Q: What are the two sequences?

A: The target is an XRE family transcriptional regulator from Dyadobacter: MDTLRYKVIRNFEQYNNYCNELIQMLESENPDQYEEEIDLLTVLIEHYDAENTIFKGEFDPVELLKSLMKDHQMKAKDIAELLNVSKGYVSEILNYKKGMSKDVIRKLATRFAMRQEAFNKPYRLEGERMMVEEENAVAQQTVLS

The starting design is a 63-residue minibinder: PSYEFVLKNPQYLSRFLLYIYKFRKKFGLSLRTAFRMALKMVGVEVDEDEFEYAYNEFLKRHQ

Predicted starting complex, target first:
């Protein structure tokens, strides 16, 4: 008799069974009681999923901001007032033309009562450049206007 | 995929529920925003009417 509760996933049937176990744990009254099992199943399932590339795997702060705006019925003007910037500046953030500064991230996290780390994730701007310190990005753009 | 496909497919449903759990636990998102983000993560596109329907059905299921 095998004493291991969870093993490396080797076929789709085993994968499907583990997915169903995870569903049961996450739908229970207190999923936190299964935190260790959830973490282990997550590692095993994600390892198998990596070979299939079905799910995105990453979100970015702009997607999060847009979701918060929808859920709070806020438009670009409301965000501009919150951040004390122009509506055009907010539009540039939403369209990946500018990154989010540390000050912007702090204000957003405070307003929406969530952790700043949600907005500190790197993401590509238009032109596929990694987000950098605000001063560097601004210095690059000022010459042409 | 559709939201109904996610509900019927253990691969999608487990990942969808996991995203909700992680968004709430790791980042402190409200249930509503965690649900919306989880839909995006599993590739479900909905307009606001479809979102409200799906979210209200989710709330009924999980009291």
């Amino acid at each position: 008799m095998d004493t291991l509760r969870y093993k490396v996933i080797r076929n789709f049937e085993q994968y499907n069974n583990y997915c169903n176990e995870l569903i049961q744990m996450l739908e229970s009254e207190n999923p936190d009681q299964y935190e260790e099992e959830i973490d282990l199943l997550t590692v095993l399932i994600e390892h198998y999923d990596a070979e299939n590339t079905i799910f995105k795997g990453e979100f970015d702060p702009v997607e999060l901001l847009k979701s918060l705006m929808k859920d709070h019925q806020m438009k670009a003007k409301d965000i501009a007032e919150l951040l004390n910037v122009s509506k055009g500046y907010v539009s540039e953030i939403l369209n990946y033309k500018k990154g989010m500064s540390k000050d912007v991230i702090r204000k957003l996290a405070t307003r929406f009562a969530m952790r700043q780390e949600a907005f500190n994730k790197p993401y590509r701007l238009e032109g596929e450049r990694m987000m950098v310190e605000e001063e560097n990005a601004v210095a690059q753009q000022t010459v042409l206007s | 995929p559709s939201y109904e496909f996610v509900l019927k497919n253990p691969q999608y449903l487990s990942r969808f529920l996991l995203y909700i759990y992680k968004f709430r636990k790791k980042f402190g998102l409200s249930l509503r925003t965690a649900f919306r983000m989880a839909l995006k993560m599993v590739g479900v596109e909905v307009d606001e009417d479809e979102f409200e329907y799906a979210y209200n059905e989710f709330l009924k299921r999980h009291q």

Q: Where does the binder sit?

A: Its second helix lies along target I23, L26, I38 and T42, near the acidic D32, E35 and D39, and reaches target F59 and R115. Its third helix meets the target's F55 to F59 loop and the helix carrying E63, S67 and D71. All structures and binding outcomes here are computed, not measured. Each variant is compared with the template, the best design so far.

Q: What does K25Y do, in the binder's second helix?

A: It ranks about level with the template. The lysine forms salt bridges with target D32 and E35 and a backbone hydrogen bond to target R115, while tyrosine makes no lasting contact. Those interactions appear dispensable.

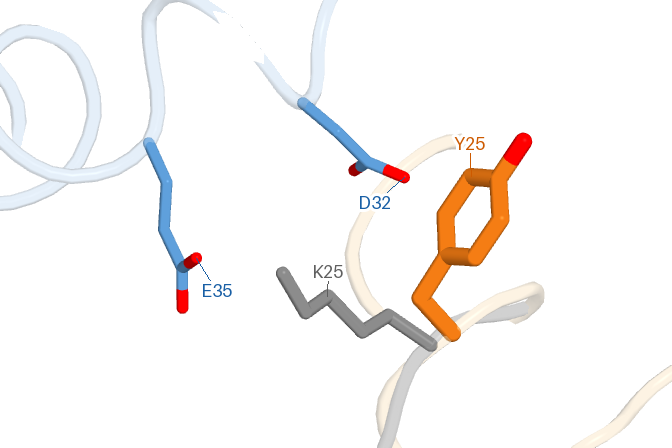
K25Y beside target D32 and E35, with the old side chain gray, the new one orange and target residues blue. The close-ups each come from a single predicted structure, whose polar contacts are dashed; the text follows the consensus of the predictions, so the two can differ.

Q: And K40R/R61H?

A: The pair is computed to be neutral. In the third helix, R40 gives up the lysine's backbone hydrogen bond to target K56 and its proximity to the like-charged target K70, and pairs with target E63. In the fourth, H61 loses a marginal contact with target E27. The template stays.

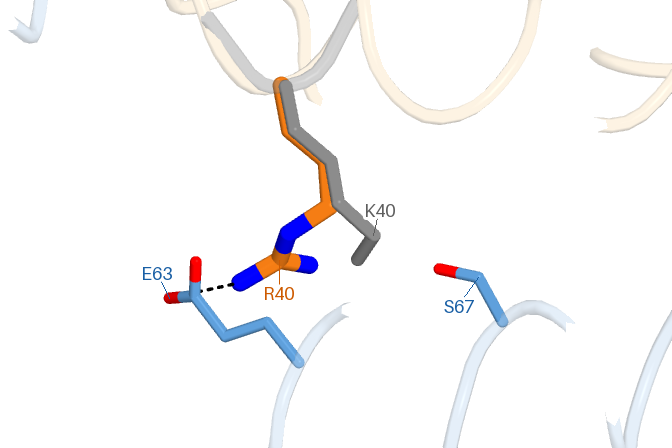
K40R with target E63 and S67.

Q: How does K25R fare?

A: Its rank is essentially unchanged. Arginine keeps the positive charge and both salt bridges, adds packing against target E35 and loses the hydrogen bond to target R115.

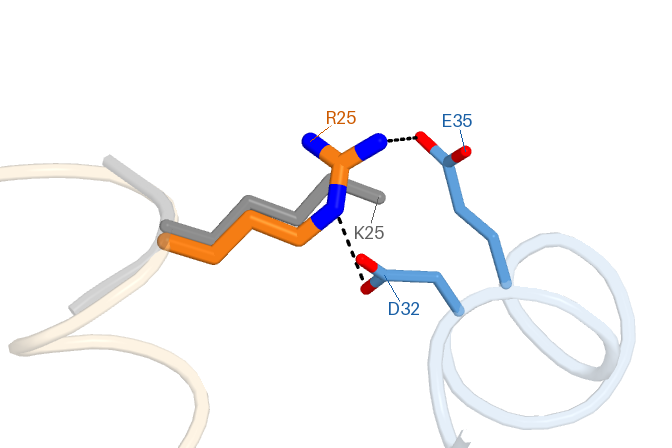
K25R with target D32 and E35.

Q: What about K22R, a turn earlier?

A: It is a comparable predicted binder. The lysine's salt bridge with target D39 disappears, and arginine only grazes target T42 and L144, so this bridge also seems to matter little.

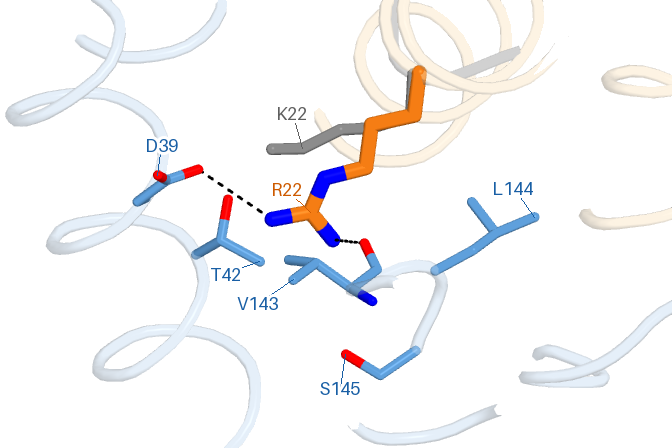
K22R with target D39, T42, V143, L144 and S145.

Q: What happens with R15Q/E48R?

A: The variant ranks lower and is set aside. In the second helix, Q15 still rests against target F55 but loses the arginine's salt bridge with target D49. In the fourth, R48 loses a faint contact with target K70. Binder K22 also parts from target D39. Neither change can be blamed individually.

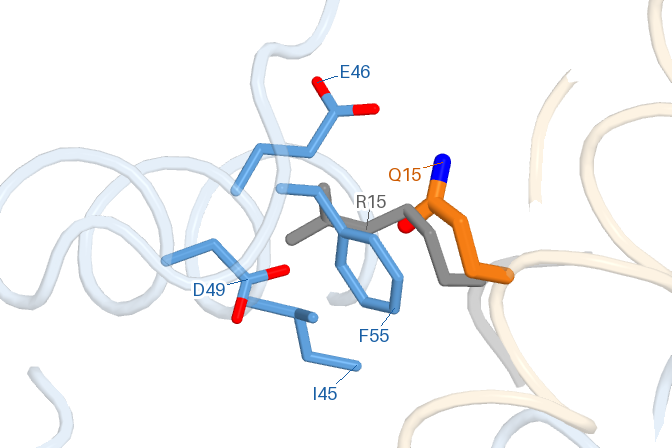
R15Q with target I45, E46, D49 and F55.

Q: And K25H/V42F?

A: Predicted binding is much the same. H25 only brushes target D32 and R115, with no salt bridges. In the third helix, F42 lies against target F55 as valine does, and the larger ring brings no evident gain.

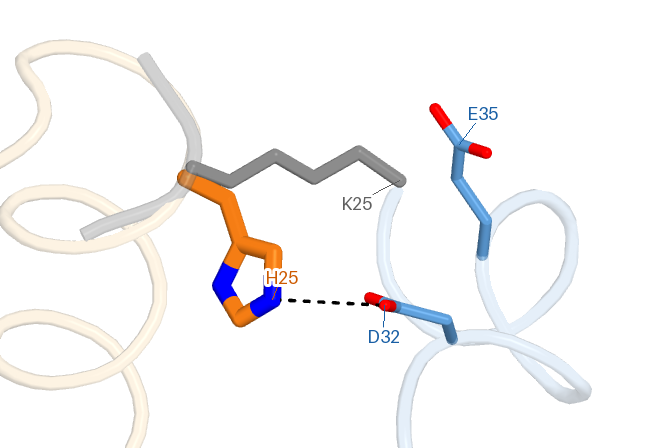
K25H with target D32 and E35.

Q: How does S14A/K26N compare?

A: It is a better predicted binder and becomes the template. Both changes lie in the second helix. A14 keeps the serine's packing against target C19 and I23, though not L22, and N26 keeps the backbone hydrogen bond to target R115. Binder E48 gains a salt bridge with target K70. A methyl group may suit the nonpolar patch better than a hydroxyl, and removing a positive charge near target R115 may help, but the effects cannot be separated.

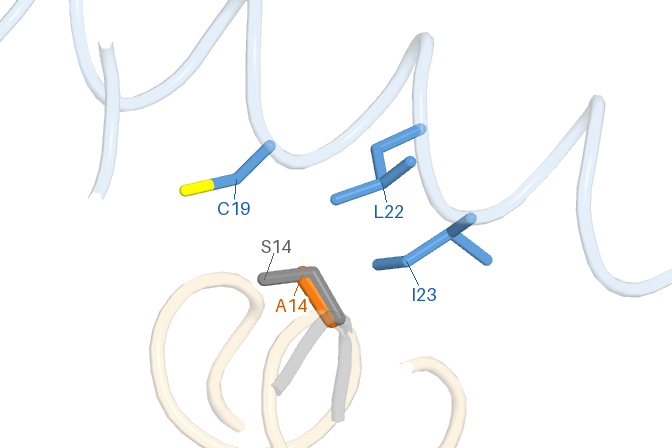
S14A with target C19, L22 and I23.

Q: What comes of Y21W/K25E?

A: It ranks alongside the new template. In the second helix, W21 keeps the tyrosine's packing against target L26 and I38, trades target P31 for E35, and loses the hydrogen bond to target D32. E25 replaces its salt bridges with a like-charge approach to target D32. Even this charge reversal is tolerated, at least alongside tryptophan.

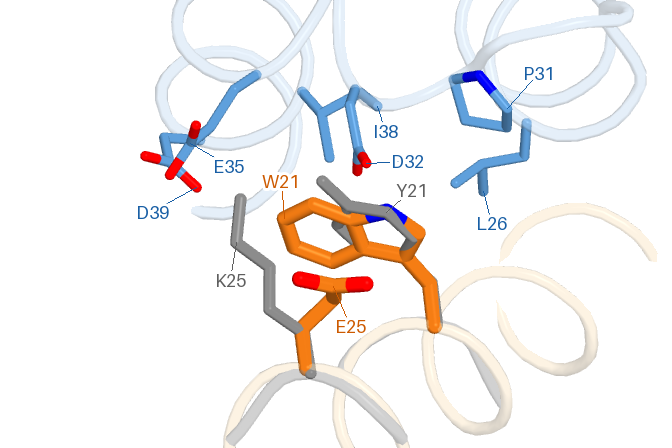
Y21W and K25E with target L26, P31, D32, E35, I38 and D39.

Q: And Y12E, near the start of that helix?

A: It is computed to be strongly unfavorable, and the complex cannot be modelled with confidence. The tyrosine lies against target F55. A carboxylate may be a poor neighbor for that ring, or may disturb the binder's own fold, but without a reliable structure the cause is uncertain.

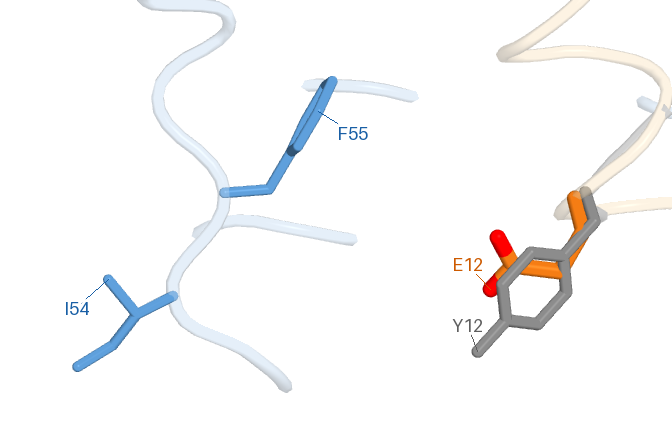
Y12E with target I54 and F55.

Q: What does L13V/K25R do?

A: The combination is computed to be neutral. The shorter V13 still reaches target I23, as leucine does, and R25 pairs with target E35 but no longer D32. The template is unchanged.

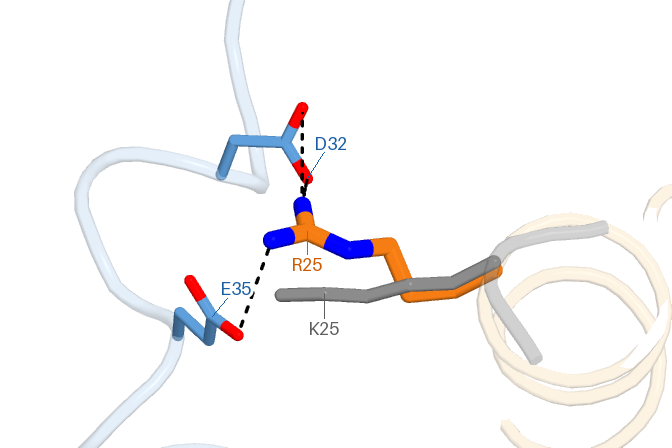
K25R with target D32 and E35.

Q: And P10S/K25A?

A: The ranking hardly moves. At the start of the second helix, serine exchanges proline's packing against target N16 and N20 for a hydrogen bond to N20. A25 loses both salt bridges but keeps the backbone hydrogen bond to target R115, again suggesting that this side chain contributes little.

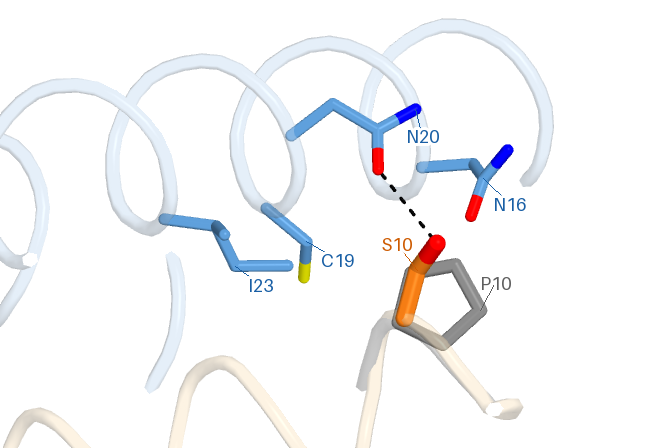
P10S with target N16, C19, N20 and I23.

Q: How does R15S fare?

A: It is computed to be favorable and joins the template. Serine gives up the salt bridge with target D49 and the packing against target F55, and hydrogen-bonds to target K56. Binder M41 gains a backbone hydrogen bond with target G57, while binder Y12 leaves target F55. A small polar residue may let the target loop settle against the binder, outweighing the lost charge pair.

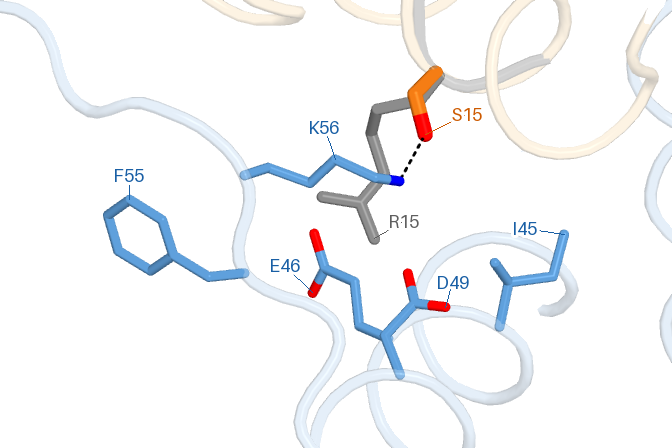
R15S with target I45, E46, D49, F55 and K56.

Q: What about K25R/R36F?

A: It is a poorer predicted binder. R25 pairs with target E35 and D39 instead of D32 and E35. In the third helix, F36 keeps only target S67, losing the arginine's packing against target K70 and D71 and its salt bridge with D71. Binder T33 also loses its backbone hydrogen bond to that aspartate. Since K25R is neutral in earlier templates, R36F is the likelier cause: an uncharged ring cannot pair with a carboxylate.

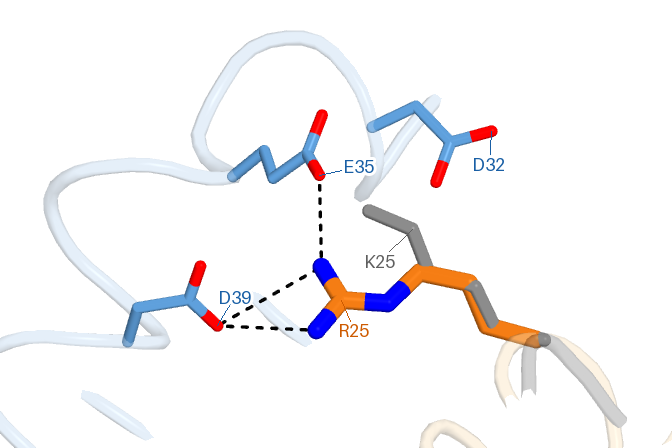
K25R with target D32, E35 and D39.

Q: And L18I/R32N?

A: The variant ranks far lower. In the second helix, I18 keeps the leucine's contact with target L26 but loses T42. In the third, N32 still touches target D71 but cannot form the arginine's salt bridge. Binder S15 also loses its hydrogen bond to target K56. Altered branching, lost charge or both could be responsible.

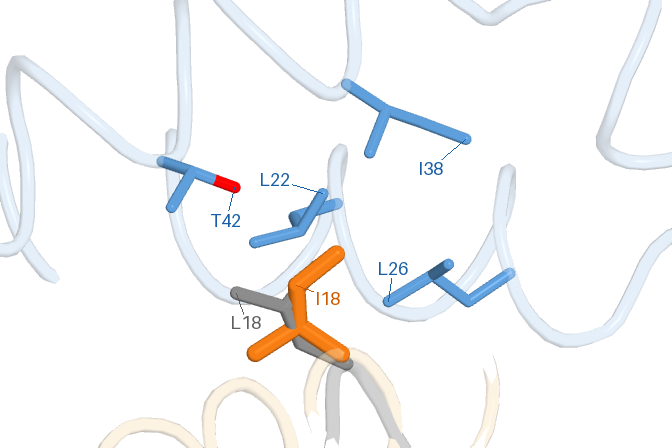
L18I with target L22, L26, I38 and T42.

Q: What happens with M37H/K40I, both in the third helix?

A: It ranks higher and becomes the template. H37 keeps the methionine's packing against target F59, E63 and L64, and turns the contact with target S67 into a hydrogen bond. I40 barely reaches the target, removing both a salt bridge with its E63 and a like-charge approach to its K70. The new hydrogen bond and reduced repulsion are plausible reasons, though neither change is isolated.

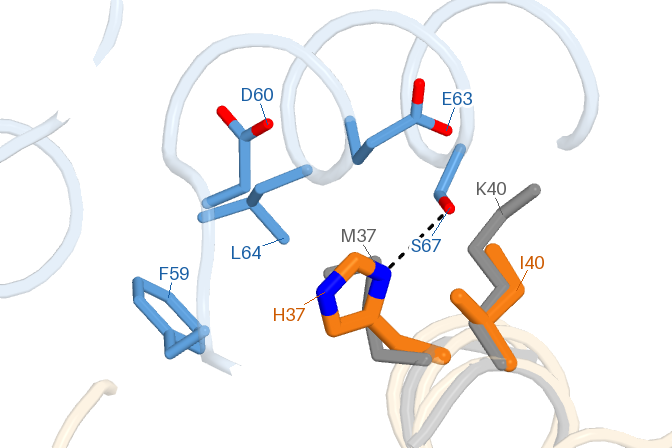
M37H and K40I with target F59, D60, E63, L64 and S67.

Q: How does S15K/N26D compare?

A: It is computed to be unfavorable, so the template stays. K15 gains salt bridges with target E46 and D49 and packs against target F55, but loses target K56, while binder M41 loses target G57. D26 keeps the backbone hydrogen bond to target R115. This resembles R15S in reverse, suggesting that a long side chain displaces the loop, although N26D may contribute.

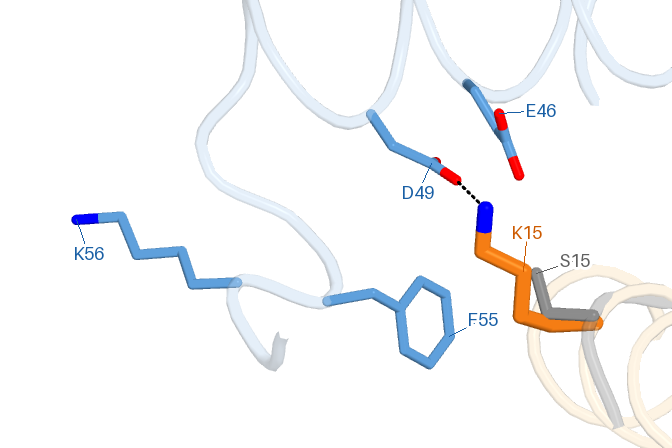
S15K with target E46, D49, F55 and K56.

Q: And Y21H/M41S?

A: It is a much poorer predicted binder. H21 keeps only target L26, losing the tyrosine's contacts with target P31, I38 and D32. In the third helix, S41 keeps the backbone hydrogen bond with target G57 but loses the methionine's packing along target G57, E58 and F59. Both side chains become smaller and more polar, so lost packing is a likely cause, with each one's share unknown.

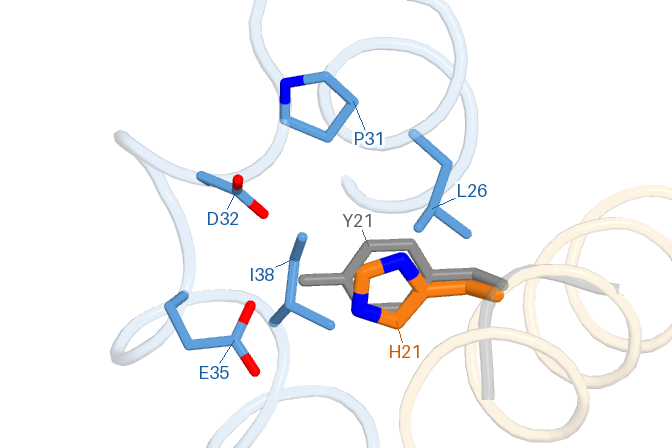
Y21H with target L26, P31, D32, E35 and I38.

Q: Which design is best overall?

A: The one carrying S14A/R15S/K26N/M37H/K40I, which ranks far higher than the start and has a confidently predicted interface: PSYEFVLKNPQYLASFLLYIYKFRKNFGLSLRTAFRHALIMVGVEVDEDEFEYAYNEFLKRHQ

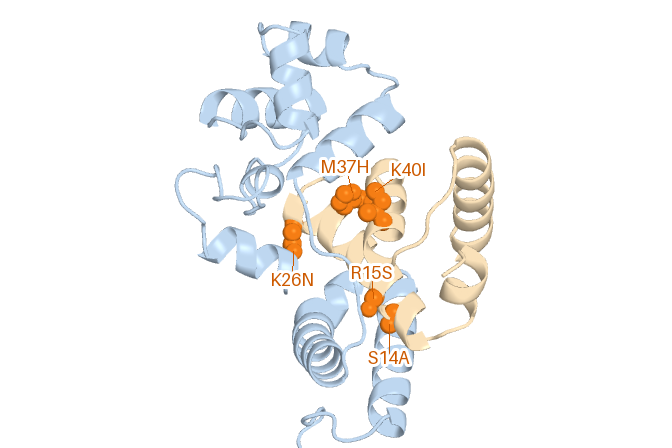
The final complex, with the target pale blue, the binder pale orange and the side chains that differ from the start as orange spheres.

Q: What does this target want from a binder?

A: The predictions favor nonpolar packing along the binder's second helix: A14, L17 and L18 against target C19, I23, L26 and T42, and a large aromatic at binder position 21 against target L26 and I38. Binder F23, F27 and L29, never varied, cover target F59, L64 and M114, with binder M41 along the neighboring loop.

Among polar contacts, they favor a small hydrogen-bonding residue at binder position 15 facing target K56, and arginines at binder positions 32 and 36 facing target D71. Binder H37 against target S67 and uncharged residues at binder positions 26 and 40 also belong to the best design. Much of this evidence comes from paired changes.

They argue against glutamate at binder position 12, long positive side chains at 15, and shrinking 21 and 41 together. Salt bridges from binder positions 22 and 25 appear optional, so a charge pair is no guarantee of better predicted binding.